# Mutating a minibinder against a Planctomycetales putative ATP-dependent zinc protease domain-containing protein

Target sequence: MIRSHAGLCRSLCRMQNLAALALAWGAMTPVAHSDDSAAPPAEPSAEQSAEVDKKVIGATAAVKVVQGDLTFPARVDTGATTTSLHVEQWRIEGGSADMTENVGKVIRFCIKDHRGEMEWLERKIVELATIKTSVQEEQRYKVRVKLSVRGVEKCVLVSLKDRSHMEYPVLLGRNFLEGDFLVDVEKNPRTDPKKLSSKTKGEQRS

Starting binder: QQQQGLSPEQRQQLQRELDRRMYELYLRMLERFTREEPLTKKQDDLFVEEFFENVGDPDALAQNEGAFEAEFRETLAAVQ

Structure prediction before any mutation:
Amino acid sequence: MIRSHAGLCRSLCRMQNLAALALAWGAMTPVAHSDDSAAPPAEPSAEQSAEVDKKVIGATAAVKVVQGDLTFPARVDTGATTTSLHVEQWRIEGGSADMTENVGKVIRFCIKDHRGEMEWLERKIVELATIKTSVQEEQRYKVRVKLSVRGVEKCVLVSLKDRSHMEYPVLLGRNFLEGDFLVDVEKNPRTDPKKLSSKTKGEQRS
Amino acid sequence: QQQQGLSPEQRQQLQRELDRRMYELYLRMLERFTREEPLTKKQDDLFVEEFFENVGDPDALAQNEGAFEAEFRETLAAVQ
């Protein structure tokens, strides 16, 4: 019984495990790098990653929110720096009416898919963004969310939006797309149903 | 942008309207698929993926909804 709470701590250690993997990889690379200014120009990683690992994605996509295991339609938008996610509602423990005072606090927010499946997520508020609209300024919390598209999983900053304002629950911005996707706006121009099932998985890559 | 006579805000509004129509068509087709029994999680994820990665024109979809539905049913039937 007492050890059952250790399981929750080990789930948090999984997050540390991901961070440790990233740090170990980064630490080995930068340390080898730090004393040699010529080494960075000889590193072909950006070019090779762009050609070998990038997937083609169209103007719309399906996105899984990994932590809640819910899948949503998304708009792919290379004009947006930051990805956004609709939420039904949220709560901040010990929250202030001054949103700037809430940075660093835990926000609980609810995502809901088209079937009405709801998942509550808890994330630390990383920053506050200001969005100007034609009629007012709007502030939004940003949290880190792990998203999956076409088998590519990335943990990115996501601004939280009120669902009542958007049709697609997710807008995939450059912070998700860069490094892993090439956007082809003609990928989805299908009107012929016979090209839909067998060709879409094999041929949409071109 | 002036080639269409639309401001950036007006183009965003038009895009939101088109996205809303596409989402409504998606939900309508999904309702018909699940009328007798629910989709499995894998089938549902595949349907979202196939629909939004391959269909981009709400007018064409609305005019051919039955044919698209038949193709999607065949695709989903291959997955449990």

Every structure and effect described here was computed, not measured.

## Variant 1

Binder Ala60, which touched target Thr191, went to Gly, and Ala67, against target Pro193, went to Glu. Computed binding was essentially unchanged, so the starting design remained the parent. Glu67 still met the proline while Gly60 only grazed the threonine, suggesting that neither alanine was critical.

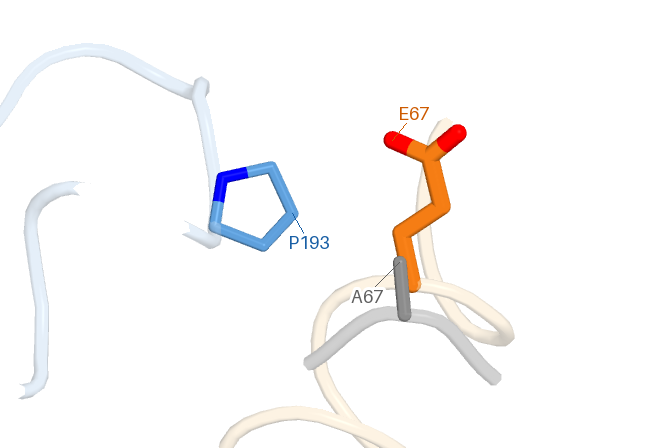
Ala67 to Glu near target Pro193, with the old side chain gray, the new one orange and target residues blue. The close-ups each come from a single predicted structure, whose polar contacts are dashed; only those that persist from model to model count as bonds in the text.

## Variant 2

In binder helix 4, Glu71 went to Ala and Phe72 to Thr. Both had rested on target Leu196, and Glu71 also on target Pro193. The predicted effect was neutral, and the parent stayed. Neither new residue held a contact, and binder Ala67 and Phe68 left the proline, so this helix's packing probably contributed little.

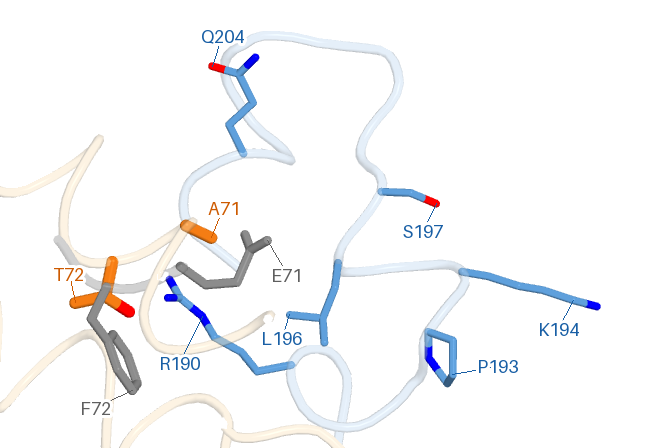
Glu71 to Ala and Phe72 to Thr, with target Pro193 and Leu196.

## Variant 3

Gln15 to Tyr and Asp19 to Leu changed binder helix 1. Gln15 had leaned on target Arg75, while Asp19 formed a salt bridge with it and touched target Tyr168. The calculation strongly disfavored the pair, which was dropped. No reliable binding arrangement emerged. Leucine cannot pair with arginine's charge, making the lost bridge a plausible cause, though the bulky tyrosine may have contributed.

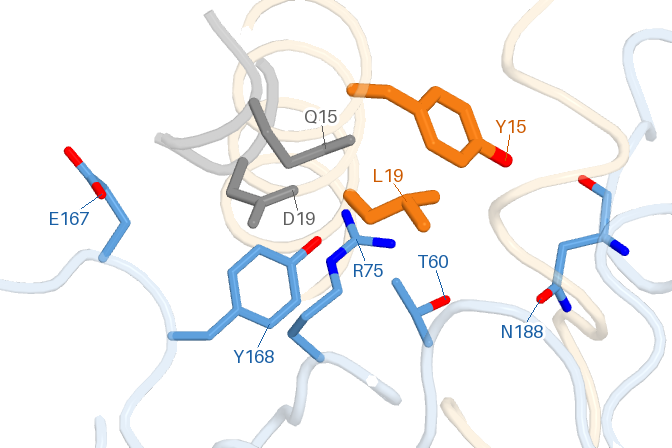
Asp19 to Leu and Gln15 to Tyr, laid onto the parent's pose near target Arg75 and Tyr168.

## Variant 4

Binder Tyr26, which packed against and hydrogen-bonded to target His114, became Phe. Glu53, which touched target Ala61 and formed a salt bridge with target Arg150, became Asp. Predicted affinity was higher, and this became the parent.

Phe26 kept the histidine contact, so the hydroxyl appeared dispensable. Asp53 lay against target Arg150 without the bridge and made a backbone hydrogen bond to target Lys187, while binder Phe52 gained packing on target Thr60. Either mutation could account for the gain.

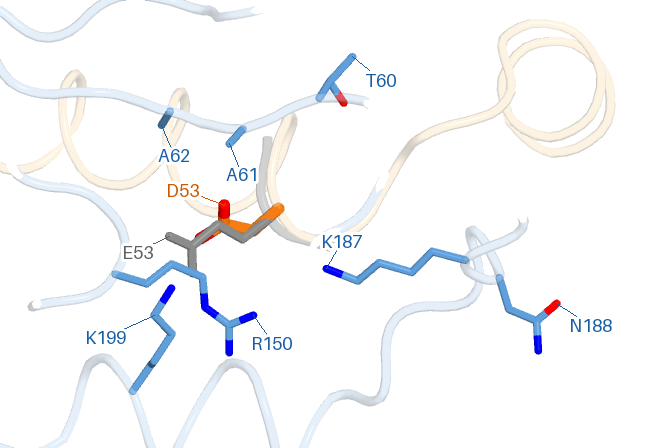
Glu53 to Asp, with target Ala61, Arg150 and Lys187.

## Variant 5

Glu24 to Ser replaced a binder residue with no steady partner, and Leu30 to Tyr replaced one that just brushed target His114. Computed binding went up, and both were carried forward. The binder shifted, with Tyr30 lying against target His114 and Arg115, although binder Asp44 lost its salt bridge to that arginine. An aromatic ring suits these flat side chains and may explain the gain, but it was not tested apart from Ser24.

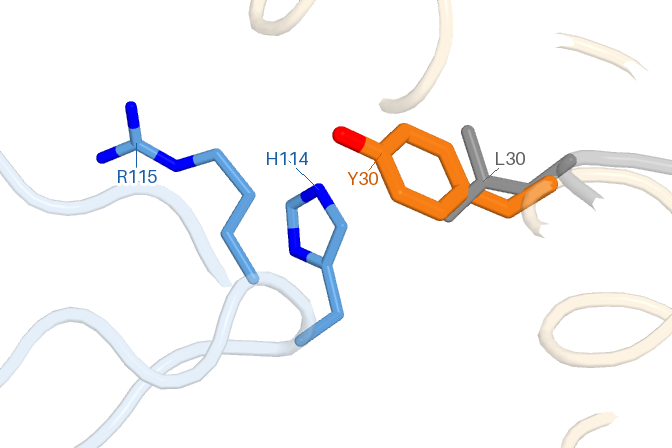
Leu30 to Tyr beside target His114 and Arg115.

## Variant 6

Binder Phe26, on target His114, was changed to His, and Ala67, on target Pro193, to Val. Predicted affinity was far lower, so the parent was kept. Both positions lost contact as the binder moved, and the hydrogen bonds from binder Lys41 and Asp45 to target Asp69 and Thr71 disappeared. Since position 67 had tolerated Glu, the smaller, more polar ring at 26 was the likelier cause.

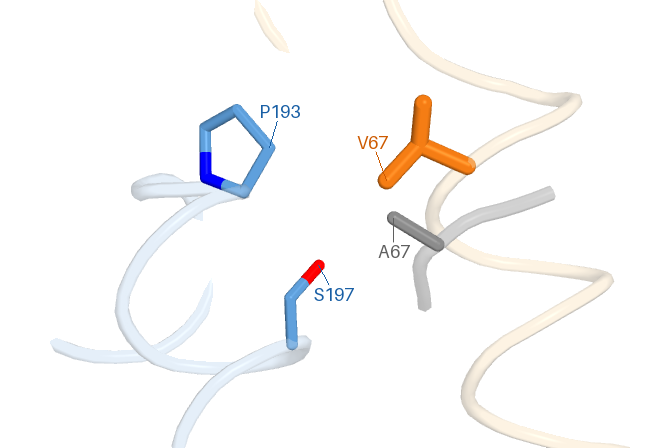
Ala67 to Val, with target Pro193 and Ser197.

## Variant 7

Phe26 to Gln again replaced the binder's ring on target His114, while Ala60 to Leu enlarged a residue that skimmed target Thr191. The predicted effect was strongly negative, and neither was kept. Gln26 left the histidine and only grazed target Tyr168, Leu60 reached target Leu196, and binder Lys41 again lost its hydrogen bond. Together with variant 6, this suggested that position 26 needs a large, mostly nonpolar ring.

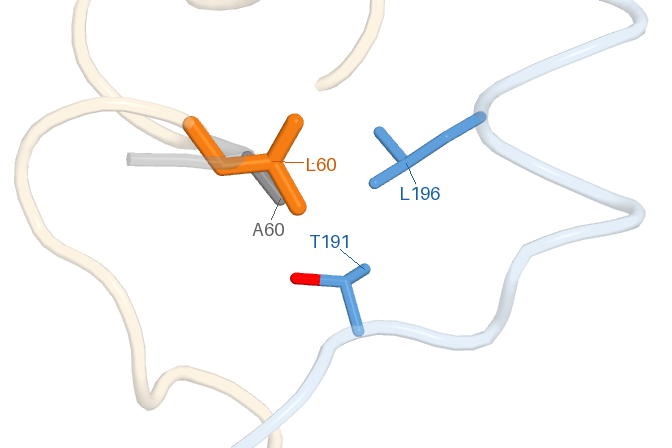
Ala60 to Leu, with target Thr191 and Leu196.

## Variant 8

Binder Arg20, resting on target Met166, became Glu, and Leu27, at the edge of target His114, became Phe. The pair was expected to hurt and was discarded. Phe27 did reach the histidine, but binder Tyr30 came off target Arg115, and Glu20 scarcely met the methionine. The added ring may have displaced Tyr30, or the new acid may have been unwelcome near target Glu167.

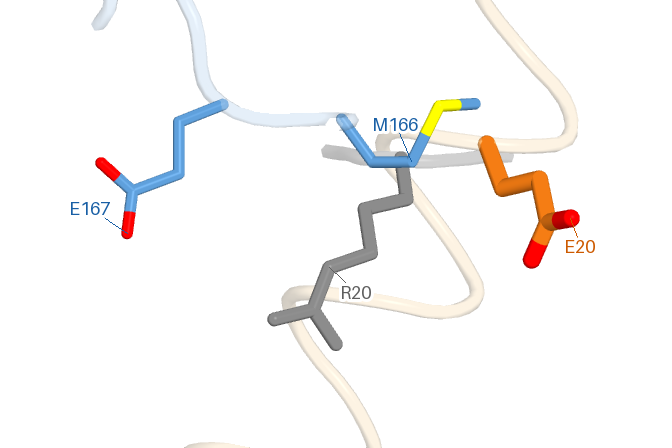
Arg20 to Glu near target Met166 and Glu167.

## Variant 9

Phe26 to Trp and Leu27 to Gln altered two binder neighbors of target His114, the first packed against it and the second hardly touching. Computed binding held about level, leaving the parent in place. Trp26 spanned target Pro73 and His114, consistent with a preference for large rings. Gln27 had no steady partner, and binder Tyr30 lost target Arg115, perhaps offsetting the extra packing.

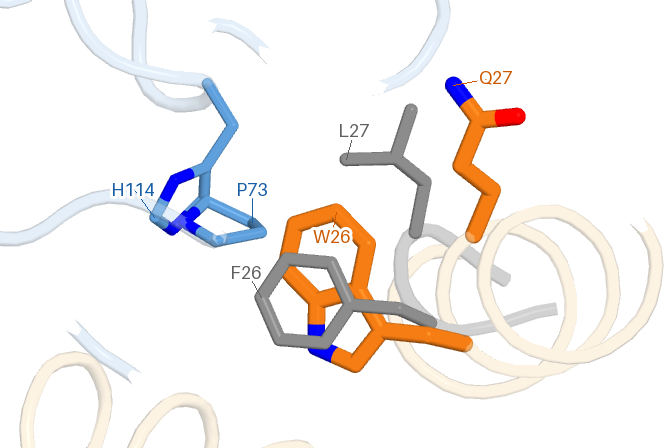
Phe26 to Trp and Leu27 to Gln, with target Pro73 and His114.

## Variant 10

Binder Tyr23, which lay on target Pro73 and Tyr168, went to Ser. Glu50, salt-bridged to target Arg190, went to Tyr. Computed binding went down, and the parent stood. Ser23 touched target Glu167 instead, and Tyr50 met target Leu196. Serine probably could not cover the surface that the ring had, although the lost bridge might also have mattered.

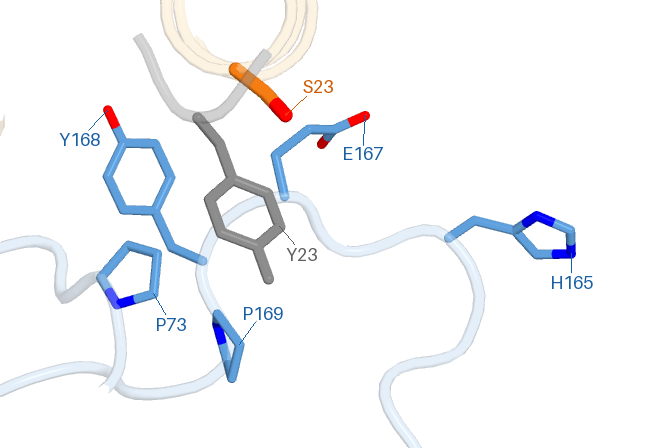
Tyr23 to Ser, with target Pro73, Glu167 and Tyr168.

## Variant 11

Leu27 to Gln, at the fringe of target His114, was paired with Asn54 to Ala, where the binder's backbone hydrogen-bonded to that of target Arg190. The calculation disfavored this variant, and it was set aside. Ala54 kept the bond and added target Leu196, Gln27 found no stable partner, and binder Arg20 left target Met166. These contacts do not clearly explain the decline.

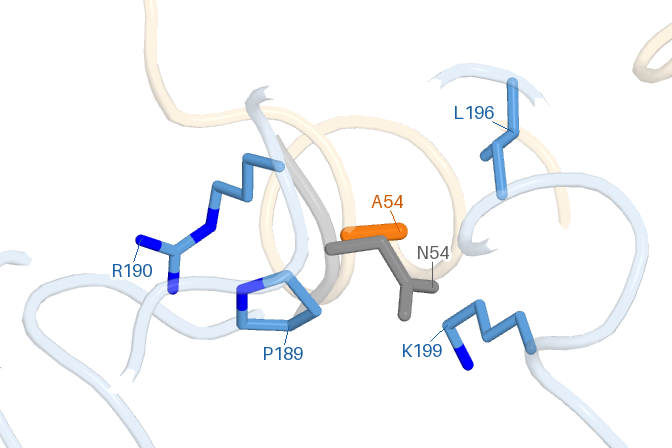
Asn54 to Ala, with target Arg190 and Leu196.

## Variant 12

Binder Phe52 went to Thr and Asn64 to Trp. The phenylalanine had covered target Thr60, Ala61, Pro73 and Tyr168, and the asparagine had touched target Pro193. Predicted affinity was similar, so the parent was retained. Thr52 preserved a backbone hydrogen bond to target Thr60 and most of the packing, adding a bond to the backbone of target Ala62. Trp64 met target Arg190. Position 52 apparently did not require a ring.

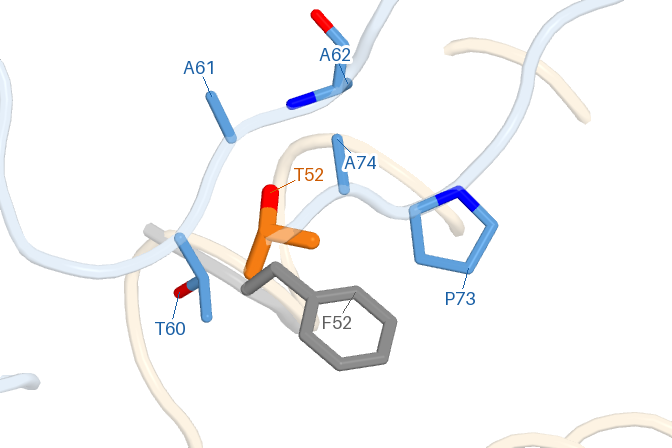
Phe52 to Thr near target Thr60, Ala62 and Pro73, with the parent laid onto the new pose.

## Variant 13

Lys41 to Ile replaced a binder residue that hydrogen-bonded to the backbone of target Asp69, near the like-charged target Arg115. Asp53 to Asn changed one that lightly touched several target residues, including Ala61 and Arg150. Computed binding went down sharply, and both were dropped. The binder could not be placed reliably. Losing the lysine's bond or the acid's charge near an arginine could each have been responsible.

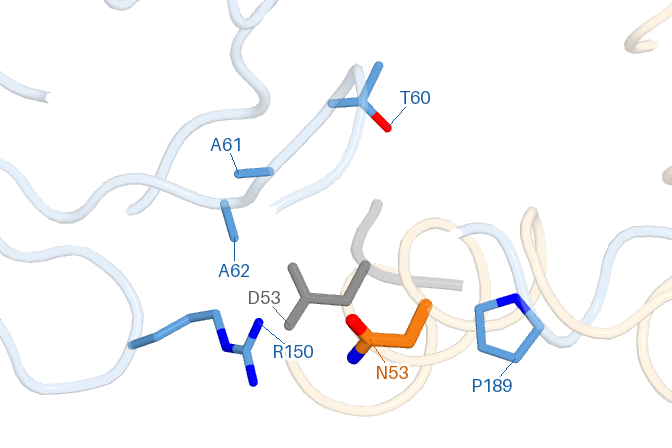
Asp53 to Asn, laid onto the parent's pose near target Ala61 and Arg150.

## Variant 14

Binder Lys41, the partner of target Asp69, became Tyr. Asp44, which hydrogen-bonded to target His114 and lay against target Arg115, became Ser. The pair was expected to hurt considerably and was not kept. Ser44 retained the histidine bond, while Tyr41 rested on the arginine without bonding to target Asp69. This again pointed to Lys41, although both variants that replaced it also removed an acid.

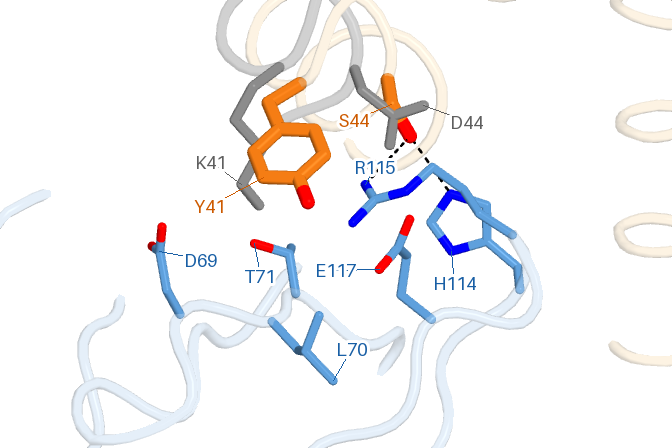
Lys41 to Tyr and Asp44 to Ser, with target Asp69, His114 and Arg115.

## Variant 15

Phe52 to Met changed the binder residue covering target Thr60, Ala61, Pro73 and Tyr168, and Asn64 to Asp changed a loop residue on target Pro193. The calculation favored the pair, making this the new parent.

Met52 kept the backbone bond to target Thr60 and packed against target Ala61 and Pro73, while Asp64 had no lasting contact. As the binder shifted, its Arg20 formed a salt bridge with target Glu167 and its Phe26 reached target Pro73. Flexible methionine may have let helix 1 settle better, though its effect was not isolated.

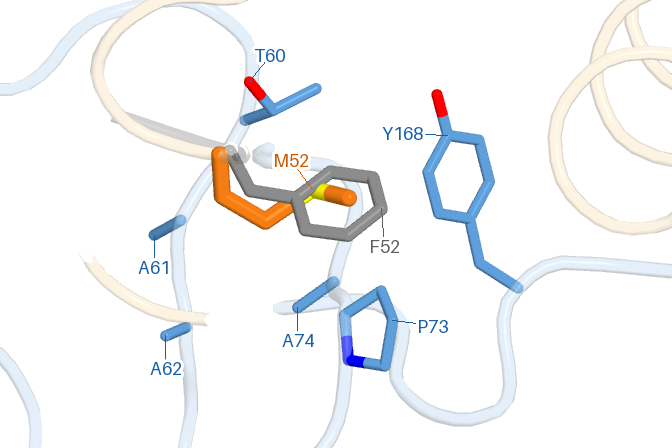
Phe52 to Met, with target Thr60, Ala61 and Pro73.

## Variant 16

Gln4 to Glu and Glu74 to Ala involved binder residues without steady target contacts. The predicted effect was negligible, and the parent stayed. Neither replacement gained a partner, as would be expected outside the interface.

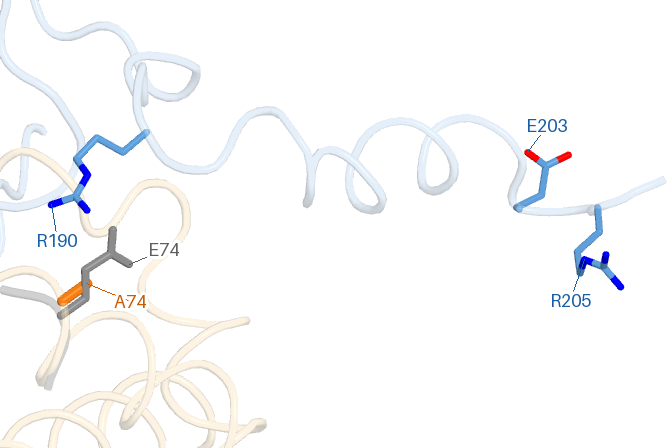
Glu74 to Ala, with target Arg190, Glu203 and Arg205.

## Variant 17

Binder Gln15, against target Arg75, became Asp, and Glu49, which grazed target Ala62 and Arg150, became Gln. Predicted affinity hardly moved, so neither was adopted. Asp15 lost contact, Gln49 still brushed the alanine, and binder Asp45 gained a salt bridge to target Lys64. Gln15 thus looked replaceable, which strengthened the suspicion that Asp19 mattered in variant 3.

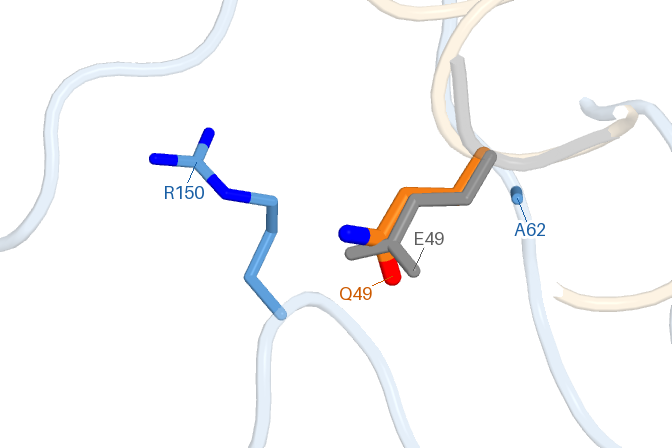
Glu49 to Gln near target Ala62 and Arg150.

## Variant 18

Ser24 to Gln and Glu71 to Ala replaced binder residues that had no stable partners in the parent. Computed binding was about the same, and the parent remained. Gln24 skimmed target Met166 and Ala71 skimmed target Arg190, probably too lightly to matter. A new salt bridge from binder Arg16 to target Glu167 brought no evident benefit.

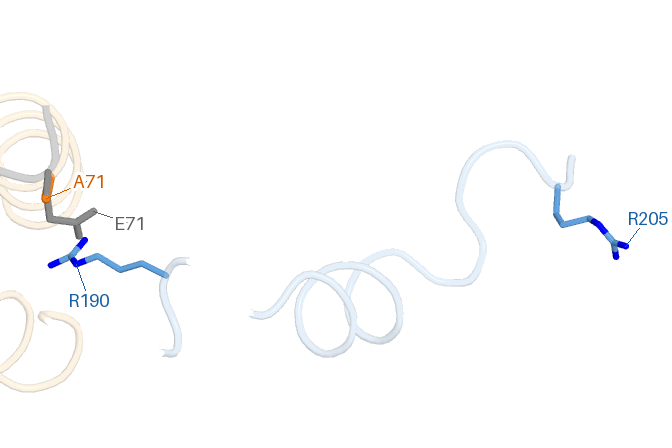
Glu71 to Ala, with target Arg190 and Arg205.

## What the predictions favor

The best design was variant 15, with far higher predicted affinity than the start. It carried Glu24 to Ser, Tyr26 to Phe, Leu30 to Tyr, Phe52 to Met, Glu53 to Asp and Asn64 to Asp.

Final binder: QQQQGLSPEQRQQLQRELDRRMYSLFLRMYERFTREEPLTKKQDDLFVEEFMDNVGDPDALAQDEGAFEAEFRETLAAVQ

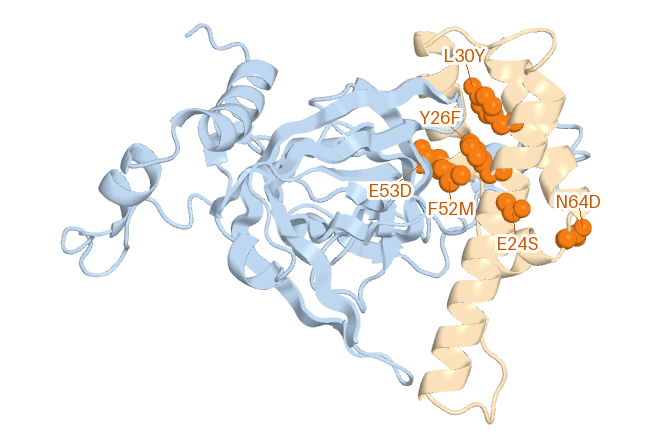
The final complex, with the target pale blue, the binder pale orange and side chains that differ from the start as orange spheres.

Because mutations came in pairs, individual roles remain inferences. On binder helix 1, the predictions favor aromatic rings: Tyr23 on target Pro73 and Tyr168, Phe26 on target Pro73 and His114, and Tyr30 on target His114 and Arg115. Beside them, binder Asp19 and Arg20 complement the charges of target Arg75 and Glu167.

On helix 2, they favor polar Lys41, Asp44 and Asp45, hydrogen-bonded to the target's Asp69 backbone, His114 and Thr71, respectively. Nonpolar Val48 and Met52 cover the target's strands around Pro73.

The predictions argue against His or Gln at binder position 26, a small residue at 23, hydrophobic replacements at 19 or 41, charge reversal at 20, and removing the acids at 44 or 53. Contacts from helix 4 appear to offer little.